Variants of an antibody Fv against the Ig-like domain of rat muscle, skeletal receptor tyrosine protein kinase

The target is an Ig-like domain of rat muscle, skeletal receptor tyrosine protein kinase: PVITTPLETVDALVEEVATFMCAVESYPQPEISWTRNKILIKLFDTRYSIRENGQLLTILSVEDSDDGIYCCTANNGVGGAVESCGALQ

The starting Fv, numbered sequentially along its heavy (H:) and light (L:) chains, is: VH: QVQLQQSGPRLVRPSQTLSLTCAISGDSISTRGVVWSWIRQSPSRGLEWLGRTIYFARFFNDYAVSVKSRITVNPDTSRNQFTLQLNSVTPEDTALYYCAREETEDHSRFLLYWGQGTLVTVSS VL: QSALTQPASVSGSPGQSITISCTGTSSGVRPLESVSWYQQHPDKAPKVLLYDVSERPSGVSSRFSGSKSGNTASLTISGLQAEDQADYHCSSVNSNSEWVFGGGTKLTVL

This is the structural model for those sequences.
């Protein structure tokens, strides 16, 4: 898979929305996962909205504890996994 | 005890807007982090999640891709309720509609409280 | 096509244990991360039995247990009783954080 939109550093204030976009071109369709500071962000976590087949991560109502390095990893099982990272400040 | 009471018309004509209300007692629509959802059930497609609203300082909505262009979920804090609007309905929107309140435990979610269900028929 | 596949029906006699499976069917999507199970009697709303694969909400009998292996989750009902006759739905989320449900399994108690 190929990440066509690398993550960028996002500045957000407390209670604002923060959004990371990880656009991926892949065949077969990739599995995309997100981490914050190397800890997996789970699909059931209500603080996060994951849309666009995993490519869009939105952090609802940012808190001070959301500060960190966010990474998306795309893997289609055929090629090597690819990763892009950006900071939330 | 949390209870969800549904109301709204049970017959809707094709191309019109389906509108249903879910009134909440025993909890507040604006309780921080609580997720309020609409789900429908039909014989052909089974249970389908339609959308949700969640309060974190303000309301945030997410909608199922299959209905995203036609759906609106409207929370109403003054009446302690939330509504479903589904535009441009067809007979395929005929279903039993439920509202639900999600519960969160250990960063996992499940649909704990359900309304009584409203059968909506879309026919000309 | 449902993203989660369940058998259409299962049956058992009172006192037996039965198992209902739930398998993710979409390649290229994430494996089942967390699975919940719902019981639905006729003309009633679904009632949650398990969440996060094996956790029981307060008030749910310990006769209901759950497990997951790979991309298949299982609901086991031990000590089967007549009141267990119902439809059973598994549920998880897809890659858009949308709830998805299996097609349901009708349990008949003989």
């Amino acid at each position: 898979p190929v990440i066509t939109t690398p993550l960028e550093t996002v500045d957000a204030l407390v209670e604002e929305v923060a959004t990371f976009m990880c656009a991926v071109e892949s065949y077969p369709q990739p599995e995309i996962s997100w981490t914050r500071n190397k800890i997996l962000i789970k699909l059931f976590d209500t603080r996060y909205s994951i849309r666009e087949n995993g490519q869009l991560l939105t952090i609802l109502s940012v808190e001070d504890s959301d500060d960190g390095i966010y990474c998306c990893t795309a893997n289609n099982g055929v090629g090597g996994a690819v990763e892009s990272c950006g900071a939330l400040q | 005890q949390v209870q969800l009471q549904q109301s709204g018309p049970r017959l809707v004509r094709p191309s019109q807007t389906l509108s249903l209300t879910c009134a909440i007692s025993g909890d507040s629509i604006s309780t921080r982090g609580v997720v309020w959802s609409w789900i429908r059930q039909s014989p052909s497609r089974g249970l389908e999640w339609l959308g949700r609203t969640i309060y974190f300082a303000r309301f945030f909505n997410d909608y199922a891709v299959s209905v995203k262009s036609r759906i609106t979920v409207n929370p109403d804090t003054s009446r302690n309720q939330f509504t479903l609007q589904l535009n441009s309905v067809t007979p395929e929107d005929t279903a039993l509609y439920y509202c639900a309140r999600e519960e969160t435990e250990d960063h996992s979610r499940f649909l704990l409280y359900w309304g009584q269900g409203t059968l909506v028929t879309v026919s000309s | 096509q449902s993203a989660l596949t369940q058998p259409a029906s299962v049956s058992g006699s009172p006192g037996q244990s039965i198992t209902i499976s739930c398998t993710g069917t979409s390649s290229g999507v994430r494996p089942l991360e967390s699975v919940s199970w719902y019981q639905q009697h006729p003309d009633k709303a679904p009632k949650v039995l398990l969440y996060d694969v094996s956790e029981r909400p307060s008030g749910v009998s310990s006769r209901f247990s759950g497990s997951k292996s790979g991309n298949t989750a299982s609901l086991t009902i031990s000590g089967l009783q007549a009141e267990d006759q119902a439809d059973y739905h598994c549920s998880s989320v897809n890659s858009n954080s949308e709830w998805v449900f299996g097609g349901g399994t009708k349990l008949t108690v003989l």

All structures and effects on binding described here are computed rather than measured.

The first mutant changes H:Phe56 to Arg in CDR-H2, where the phenyl ring rests against target Thr46, Arg47, Leu60 and Ser61. The prediction is an improvement, and this mutant becomes the current lead. The arginine still lies against target Arg47 and Leu60 and adds hydrogen bonds to the backbone and side chain of Thr46. These bonds, which a phenyl ring cannot make, probably contribute to the gain.

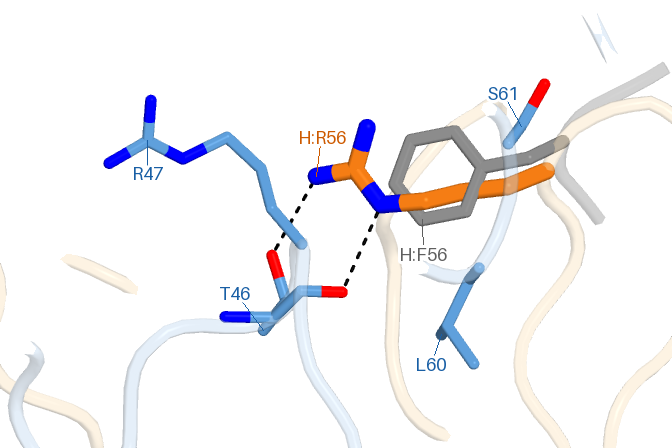
H:Phe56 to Arg, with the old side chain gray, the new one orange, and target Thr46, Arg47, Leu60 and Ser61 blue. Here and below, any dashes link polar atoms that lie close in one sampled model; the text goes by what most predictions agree on, which may be fewer bonds.

Changing H:Arg56 to Lys replaces the group bonded to target Thr46. Predicted affinity decreases relative to the current lead. Lysine keeps the backbone bond but loses the target's Thr46 hydroxyl and Arg47, suggesting that positive charge alone cannot replace the broader guanidinium group.

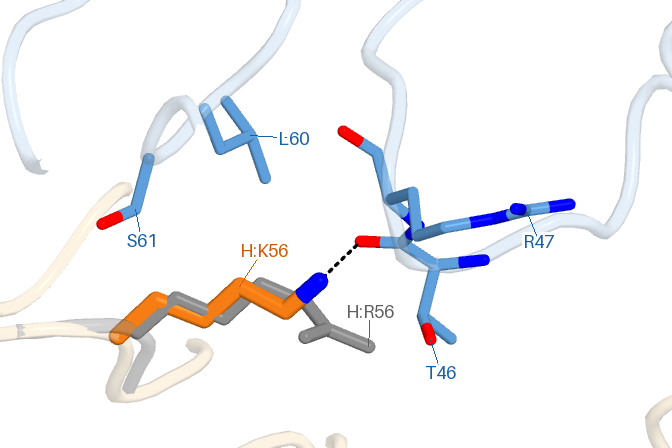
H:Arg56 to Lys, beside target Thr46, Arg47, Leu60 and Ser61.

L:Gly28 to Thr alters a CDR-L1 position with no lasting target contact. Modelled binding holds steady, and the change is not kept. Threonine also fails to engage the target, which probably explains the indifference.

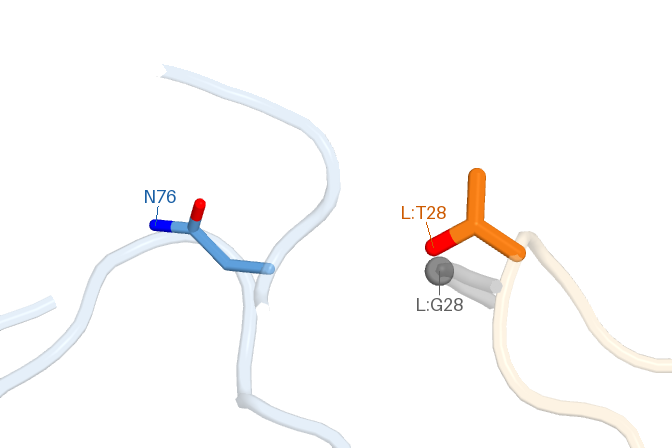
L:Gly28 to Thr, with target Asn76.

The next mutant combines L:Val29 to Tyr with L:Asn96 to Gln. The valine grazes target Glu31 and Gly77, while the CDR-L3 asparagine hydrogen-bonds with target Arg51, Glu52 and Asn53. The pair is a predicted setback. Tyrosine gains contacts around target Asn75, but glutamine loses the bonds to the Glu52 backbone and Asn53 side chain, and the L:Ser95 backbone bond to target Gly54 disappears. The longer amide may fit this loop poorly, though its effect is not isolated.

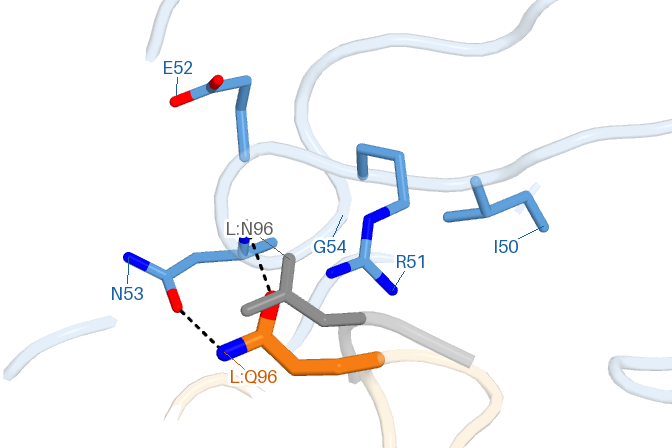
L:Asn96 to Gln, beside target Ile50 through Gly54.

L:Arg30 to Gly, at a residue touching target Glu31, accompanies L:Asn96 to Asp, beside target Arg51 through Asn53. Computed affinity falls below that of the current lead. Glycine scarcely reaches Glu31, aspartate loses the bond to the Asn53 side chain, and L:Ser95 again loses its bond to target Gly54. Either change could be responsible.

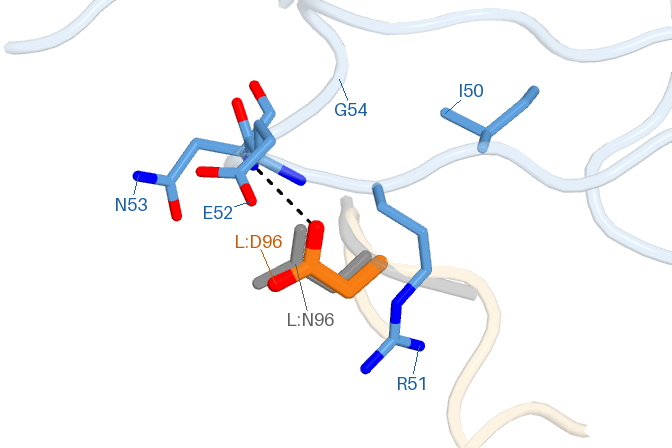
L:Asn96 to Asp, beside target Ile50 through Gly54.

H:Arg56 to Phe is paired with H:His107 to Asp in CDR-H3. The arginine bonds to target Thr46, and the histidine brushes target Phe44. Binding is predicted to deteriorate. The ring recovers its original contacts without the hydrogen bonds, and aspartate only skims target Lys42 and Phe44. The first mutant suggests that the lost bonds matter, although aspartate may share the cost.

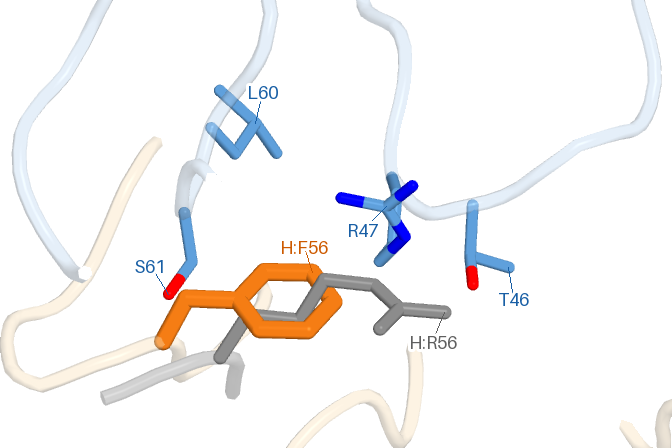
H:Arg56 to Phe, beside target Thr46, Arg47, Leu60 and Ser61.

Another mutant joins H:Phe60 to His with L:Ser97 to Thr. The phenylalanine lies against target Val17 and Leu60, and the serine bonds to the backbone of target Leu43. The computed result is an improvement, and both changes enter the current lead. Histidine retains Leu60, while threonine contacts target Leu43 and Ile50 and bonds to the Ile50 backbone. Its extra methyl group plausibly suits these aliphatic neighbours, but the gain belongs to the pair.

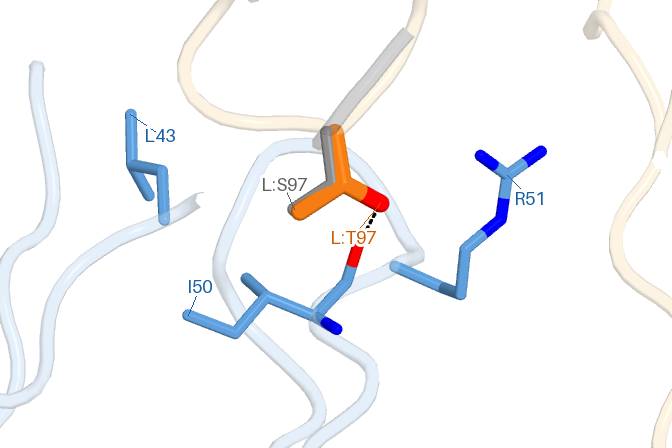
L:Ser97 to Thr, among target Leu43, Ile50 and Arg51.

H:His60 to Leu and L:Thr97 to Ser revisit these contacts with target Leu60, Leu43 and Ile50. Predicted affinity drops far below that of the current lead. Leucine still meets Leu60, but serine gives up the threonine's nonpolar contacts and bonds to the Leu43 backbone again. H:Ile54 also leaves target Thr46 and Leu60, and H:Lys68 approaches the like-charged target Arg51, so the large loss may reflect a wider disturbance.

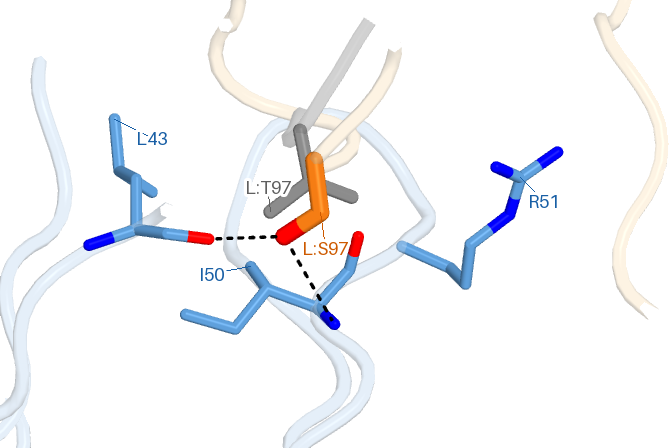
L:Thr97 to Ser, among target Leu43, Ile50 and Arg51.

L:Val29 to Thr and L:Asn94 to Arg alter residues in marginal contact with target Glu31 and Leu43, respectively. Modelled binding worsens. Threonine makes a backbone hydrogen bond to Glu31, and arginine stays peripheral. Elsewhere contacts are both gained and lost, including the loss of the H:Arg58 bond to target Glu15, and they offer no clear explanation.

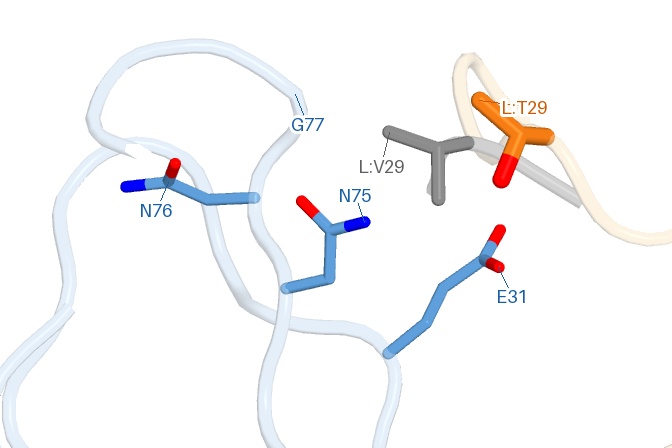
L:Val29 to Thr, with target Glu31, Asn75, Asn76 and Gly77.

H:Arg32 to Gly and H:Arg56 to Glu replace a salt-bridge partner of target Glu63 and a hydrogen-bond partner of target Thr46. The prediction is a setback. The salt bridge vanishes, and glutamate keeps a bond to the Thr46 side chain but not its backbone. Glutamate cannot donate to a backbone carbonyl and may be ill suited here, though the two losses cannot be separated.

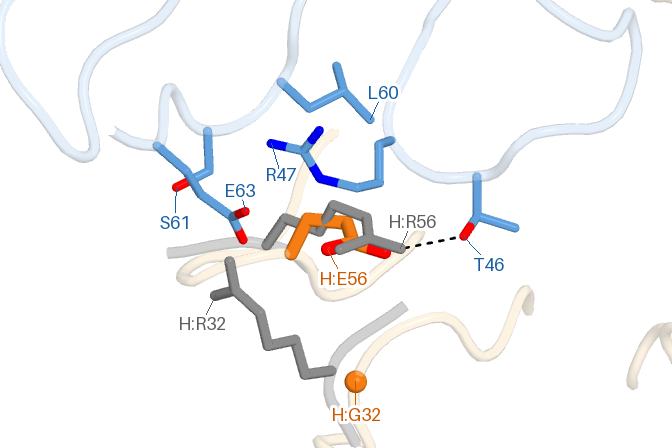
H:Arg56 to Glu and H:Arg32 to Gly, with target Thr46, Arg47, Leu60 and Glu63.

H:Thr104 to Glu, at a residue grazing target Thr46, is combined with L:Asn96 to Asp, at one bonded along target Arg51 through Asn53. Expected affinity matches the current lead, and neither change is kept. Glutamate makes no stable contact, while aspartate preserves the backbone bonds and adds one to target Gly54. Having nearly the shape of asparagine, it appears tolerable in this setting.

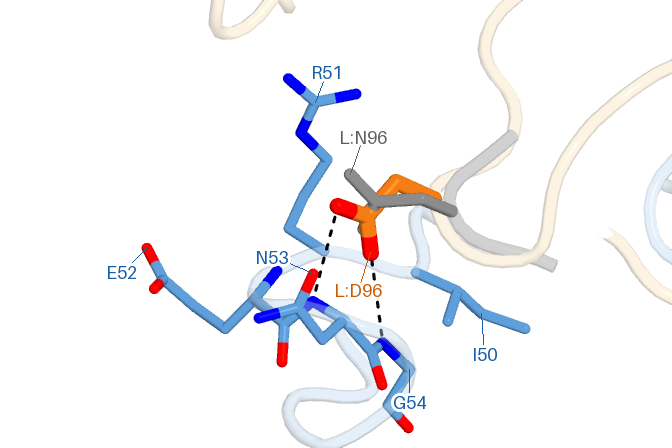
L:Asn96 to Asp, alongside target Ile50 through Gly54.

L:Val93 to Leu and L:Ser95 to Thr both fall in CDR-L3, where valine rests on target Leu43 and serine skims target Ile50 and Gly54. Predicted binding improves, and this mutant becomes the current lead. Leucine stays on Leu43, and threonine extends its light contacts to target Glu31, Ile32 and Leu43. H:Val35 regains target Thr46, although H:Arg109 loses a bond to target Phe44 and L:Thr97 leaves Leu43. The larger side chains may together fill space better, but the contacts do not establish this.

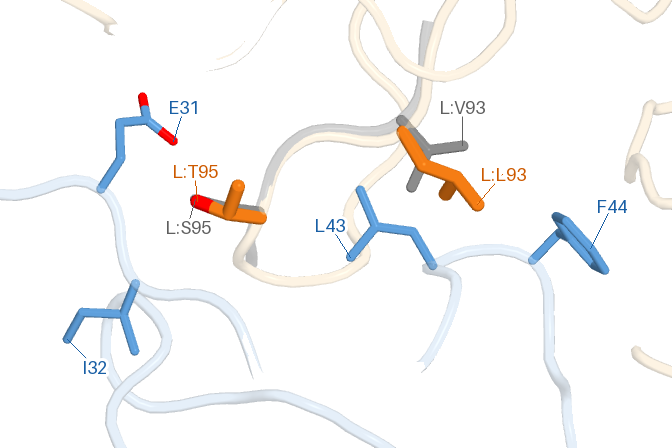
L:Ser95 to Thr and L:Val93 to Leu, with target Glu31, Ile32, Leu43 and Phe44.

H:Val35 to Leu, at a contact with target Thr46, comes with L:Asn96 to Tyr, at the bonds to target Arg51 through Asn53. The modelled outcome is a setback. Leucine keeps its contact, but H:Ile54 loses Thr46, and tyrosine lies against Asn53 without bonding to the Glu52 or Asn53 backbone. The ring probably cannot stand in for the small amide, though leucine may also contribute.

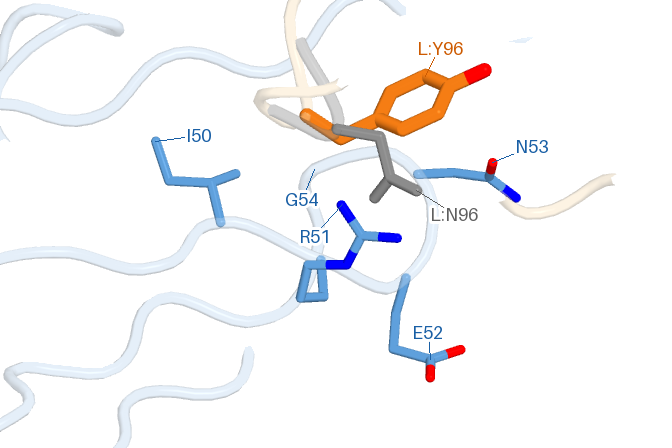
L:Asn96 to Tyr, beside target Ile50 through Gly54.

L:Asn96 to Trp changes the same hydrogen-bonding residue alone. Computed affinity decreases relative to the current lead. The indole lies against target Ile50, Arg51 and Asn53, but the Glu52 and Asn53 backbone bonds are gone, and L:Thr97 no longer rests on Ile50. Added surface apparently does not repay the loss of well-placed polar contacts.

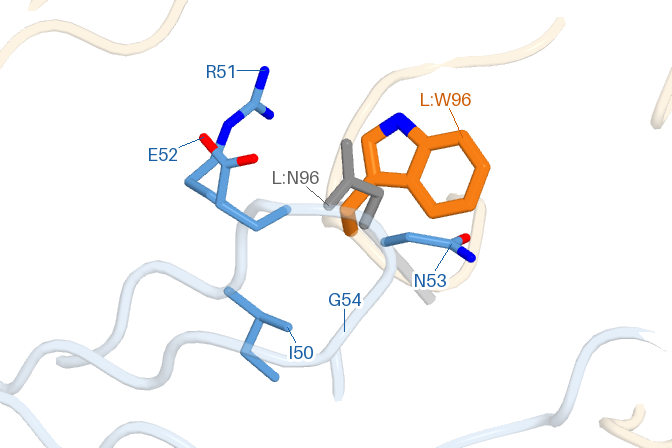
L:Asn96 to Trp, beside target Ile50 through Gly54.

H:Arg56 to Phe, at the residue bonded to target Thr46, is now paired with L:Leu93 to Ile, against target Leu43. Binding is predicted to hold steady, and the current lead is retained. Isoleucine keeps its contact, and phenylalanine again lacks the arginine's bonds. New hydrogen bonds from the H:Gly33 backbone to Thr46 and from H:Arg109 to the Leu43 backbone may compensate, so the advantage of arginine seems to depend on context.

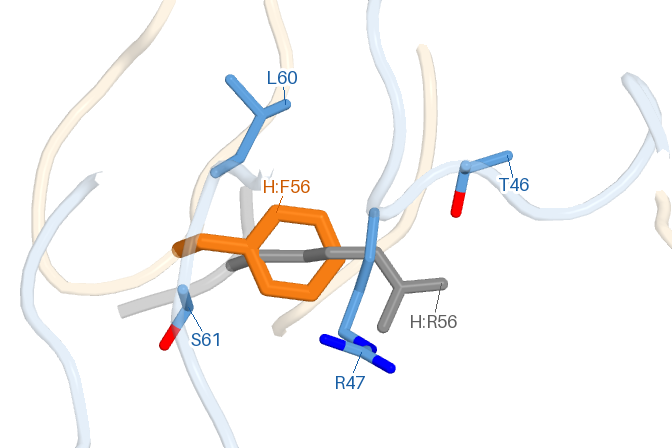
H:Arg56 to Phe, with target Thr46, Arg47, Leu60 and Ser61.

H:His60 to Thr and L:Glu98 to Arg alter a contact with target Leu60 and a salt bridge with target Arg51. Together they are a predicted setback. Threonine hardly reaches Leu60, the new arginine puts positive charge beside Arg51, and H:Asp62 and H:Tyr63 lose their bonds to target Ser49 and Arg51. Repulsion and looser packing are both plausible causes.

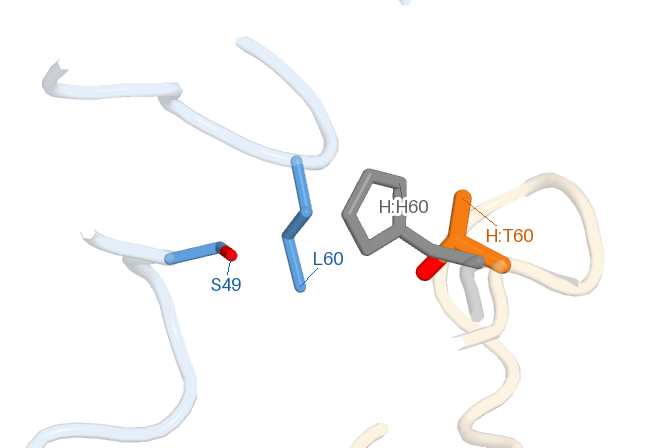
H:His60 to Thr, with target Ser49 and Leu60.

H:Ala57 to Glu accompanies L:Arg30 to Lys. The alanine brushes target Glu15 and Ser61, and the arginine now rests on target Leu43. Modelled affinity is about level with the current lead, and neither change is kept. Glutamate bonds to Ser61 but sits beside the like-charged Glu15, effects that may cancel, while lysine only grazes target Glu31.

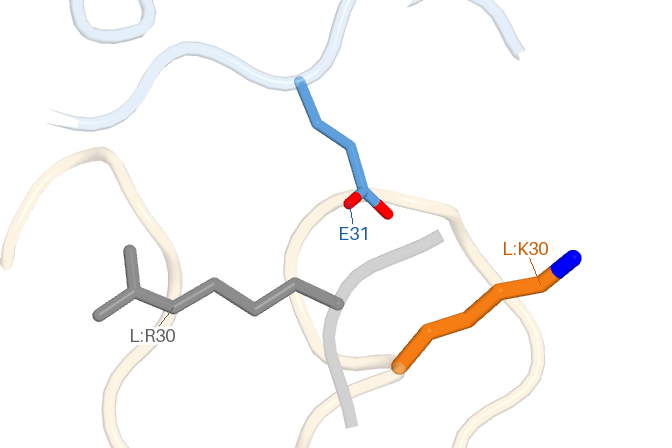
L:Arg30 to Lys near target Glu31, with the old binder superimposed on the new pose.

L:Gly28 to Arg changes a residue now in faint contact with target Glu31. Predicted binding is essentially unchanged, and glycine stays. Arginine lies against Glu31 without forming a salt bridge, and this peripheral contact seems to add little.

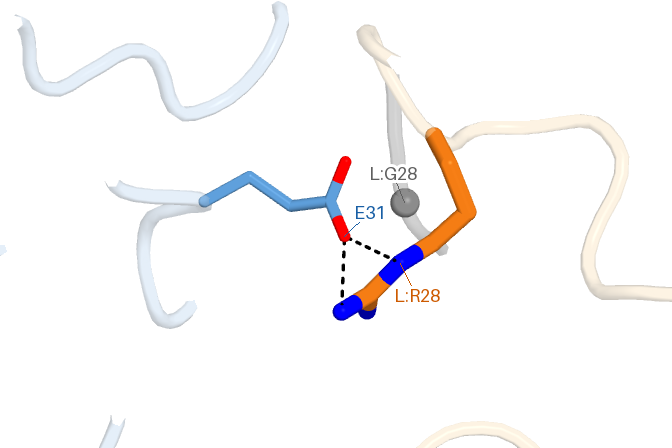
L:Gly28 to Arg, with target Glu31.

The best design overall carries H:Phe56 to Arg, H:Phe60 to His, L:Val93 to Leu, L:Ser95 to Thr and L:Ser97 to Thr. It is predicted to bind far better than the starting Fv, with a confidently modelled interface, and its sequence is: VH: QVQLQQSGPRLVRPSQTLSLTCAISGDSISTRGVVWSWIRQSPSRGLEWLGRTIYRARFHNDYAVSVKSRITVNPDTSRNQFTLQLNSVTPEDTALYYCAREETEDHSRFLLYWGQGTLVTVSS VL: QSALTQPASVSGSPGQSITISCTGTSSGVRPLESVSWYQQHPDKAPKVLLYDVSERPSGVSSRFSGSKSGNTASLTISGLQAEDQADYHCSSLNTNTEWVFGGGTKLTVL

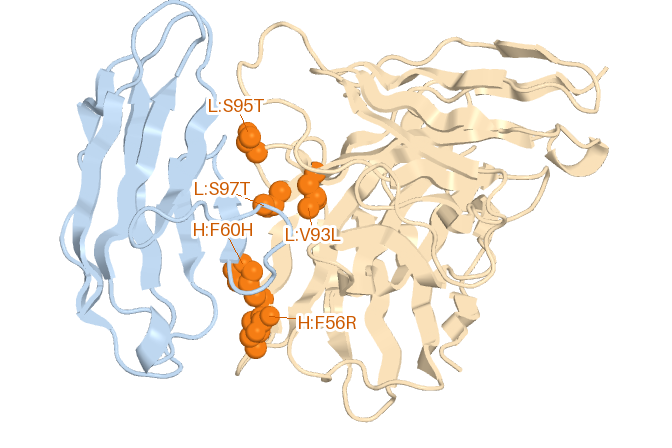
The final complex, with the target pale blue, the binder pale orange and the side chains that differ from the start as orange spheres.

The predictions favor a binder that hydrogen-bonds to the target's exposed backbone while covering the nonpolar side chains nearby. On the heavy chain, H:Arg56 supplies a long donor for target Thr46, and phenylalanine equals it only in one combination. H:Val35, H:Ile54 and H:His60 cover target Thr46 and Leu60 between them, and H:His107 and H:Arg109 meet target Phe44. On the light chain, the favored arrangement has aliphatic L:Leu93 on target Leu43, small branched L:Thr95 and L:Thr97 near target Ile50, and compact, polar L:Asn96 along target Arg51 through Asn53. Complementary charges complete the site, with H:Arg32 facing target Glu63, H:Lys68 facing target Glu52, and H:Asp62 and L:Glu98 facing target Arg51.

Single changes argue against lysine in place of H:Arg56 and tryptophan in place of L:Asn96. Paired changes, less decisively, argue against glutamate at the former, glutamine or tyrosine at the latter, removing H:Arg32, shrinking L:Thr97 to serine, replacing H:His60 with leucine or threonine, and adding positive charge beside target Arg51. At L:Gly28, neither replacement makes an appreciable difference to predicted binding.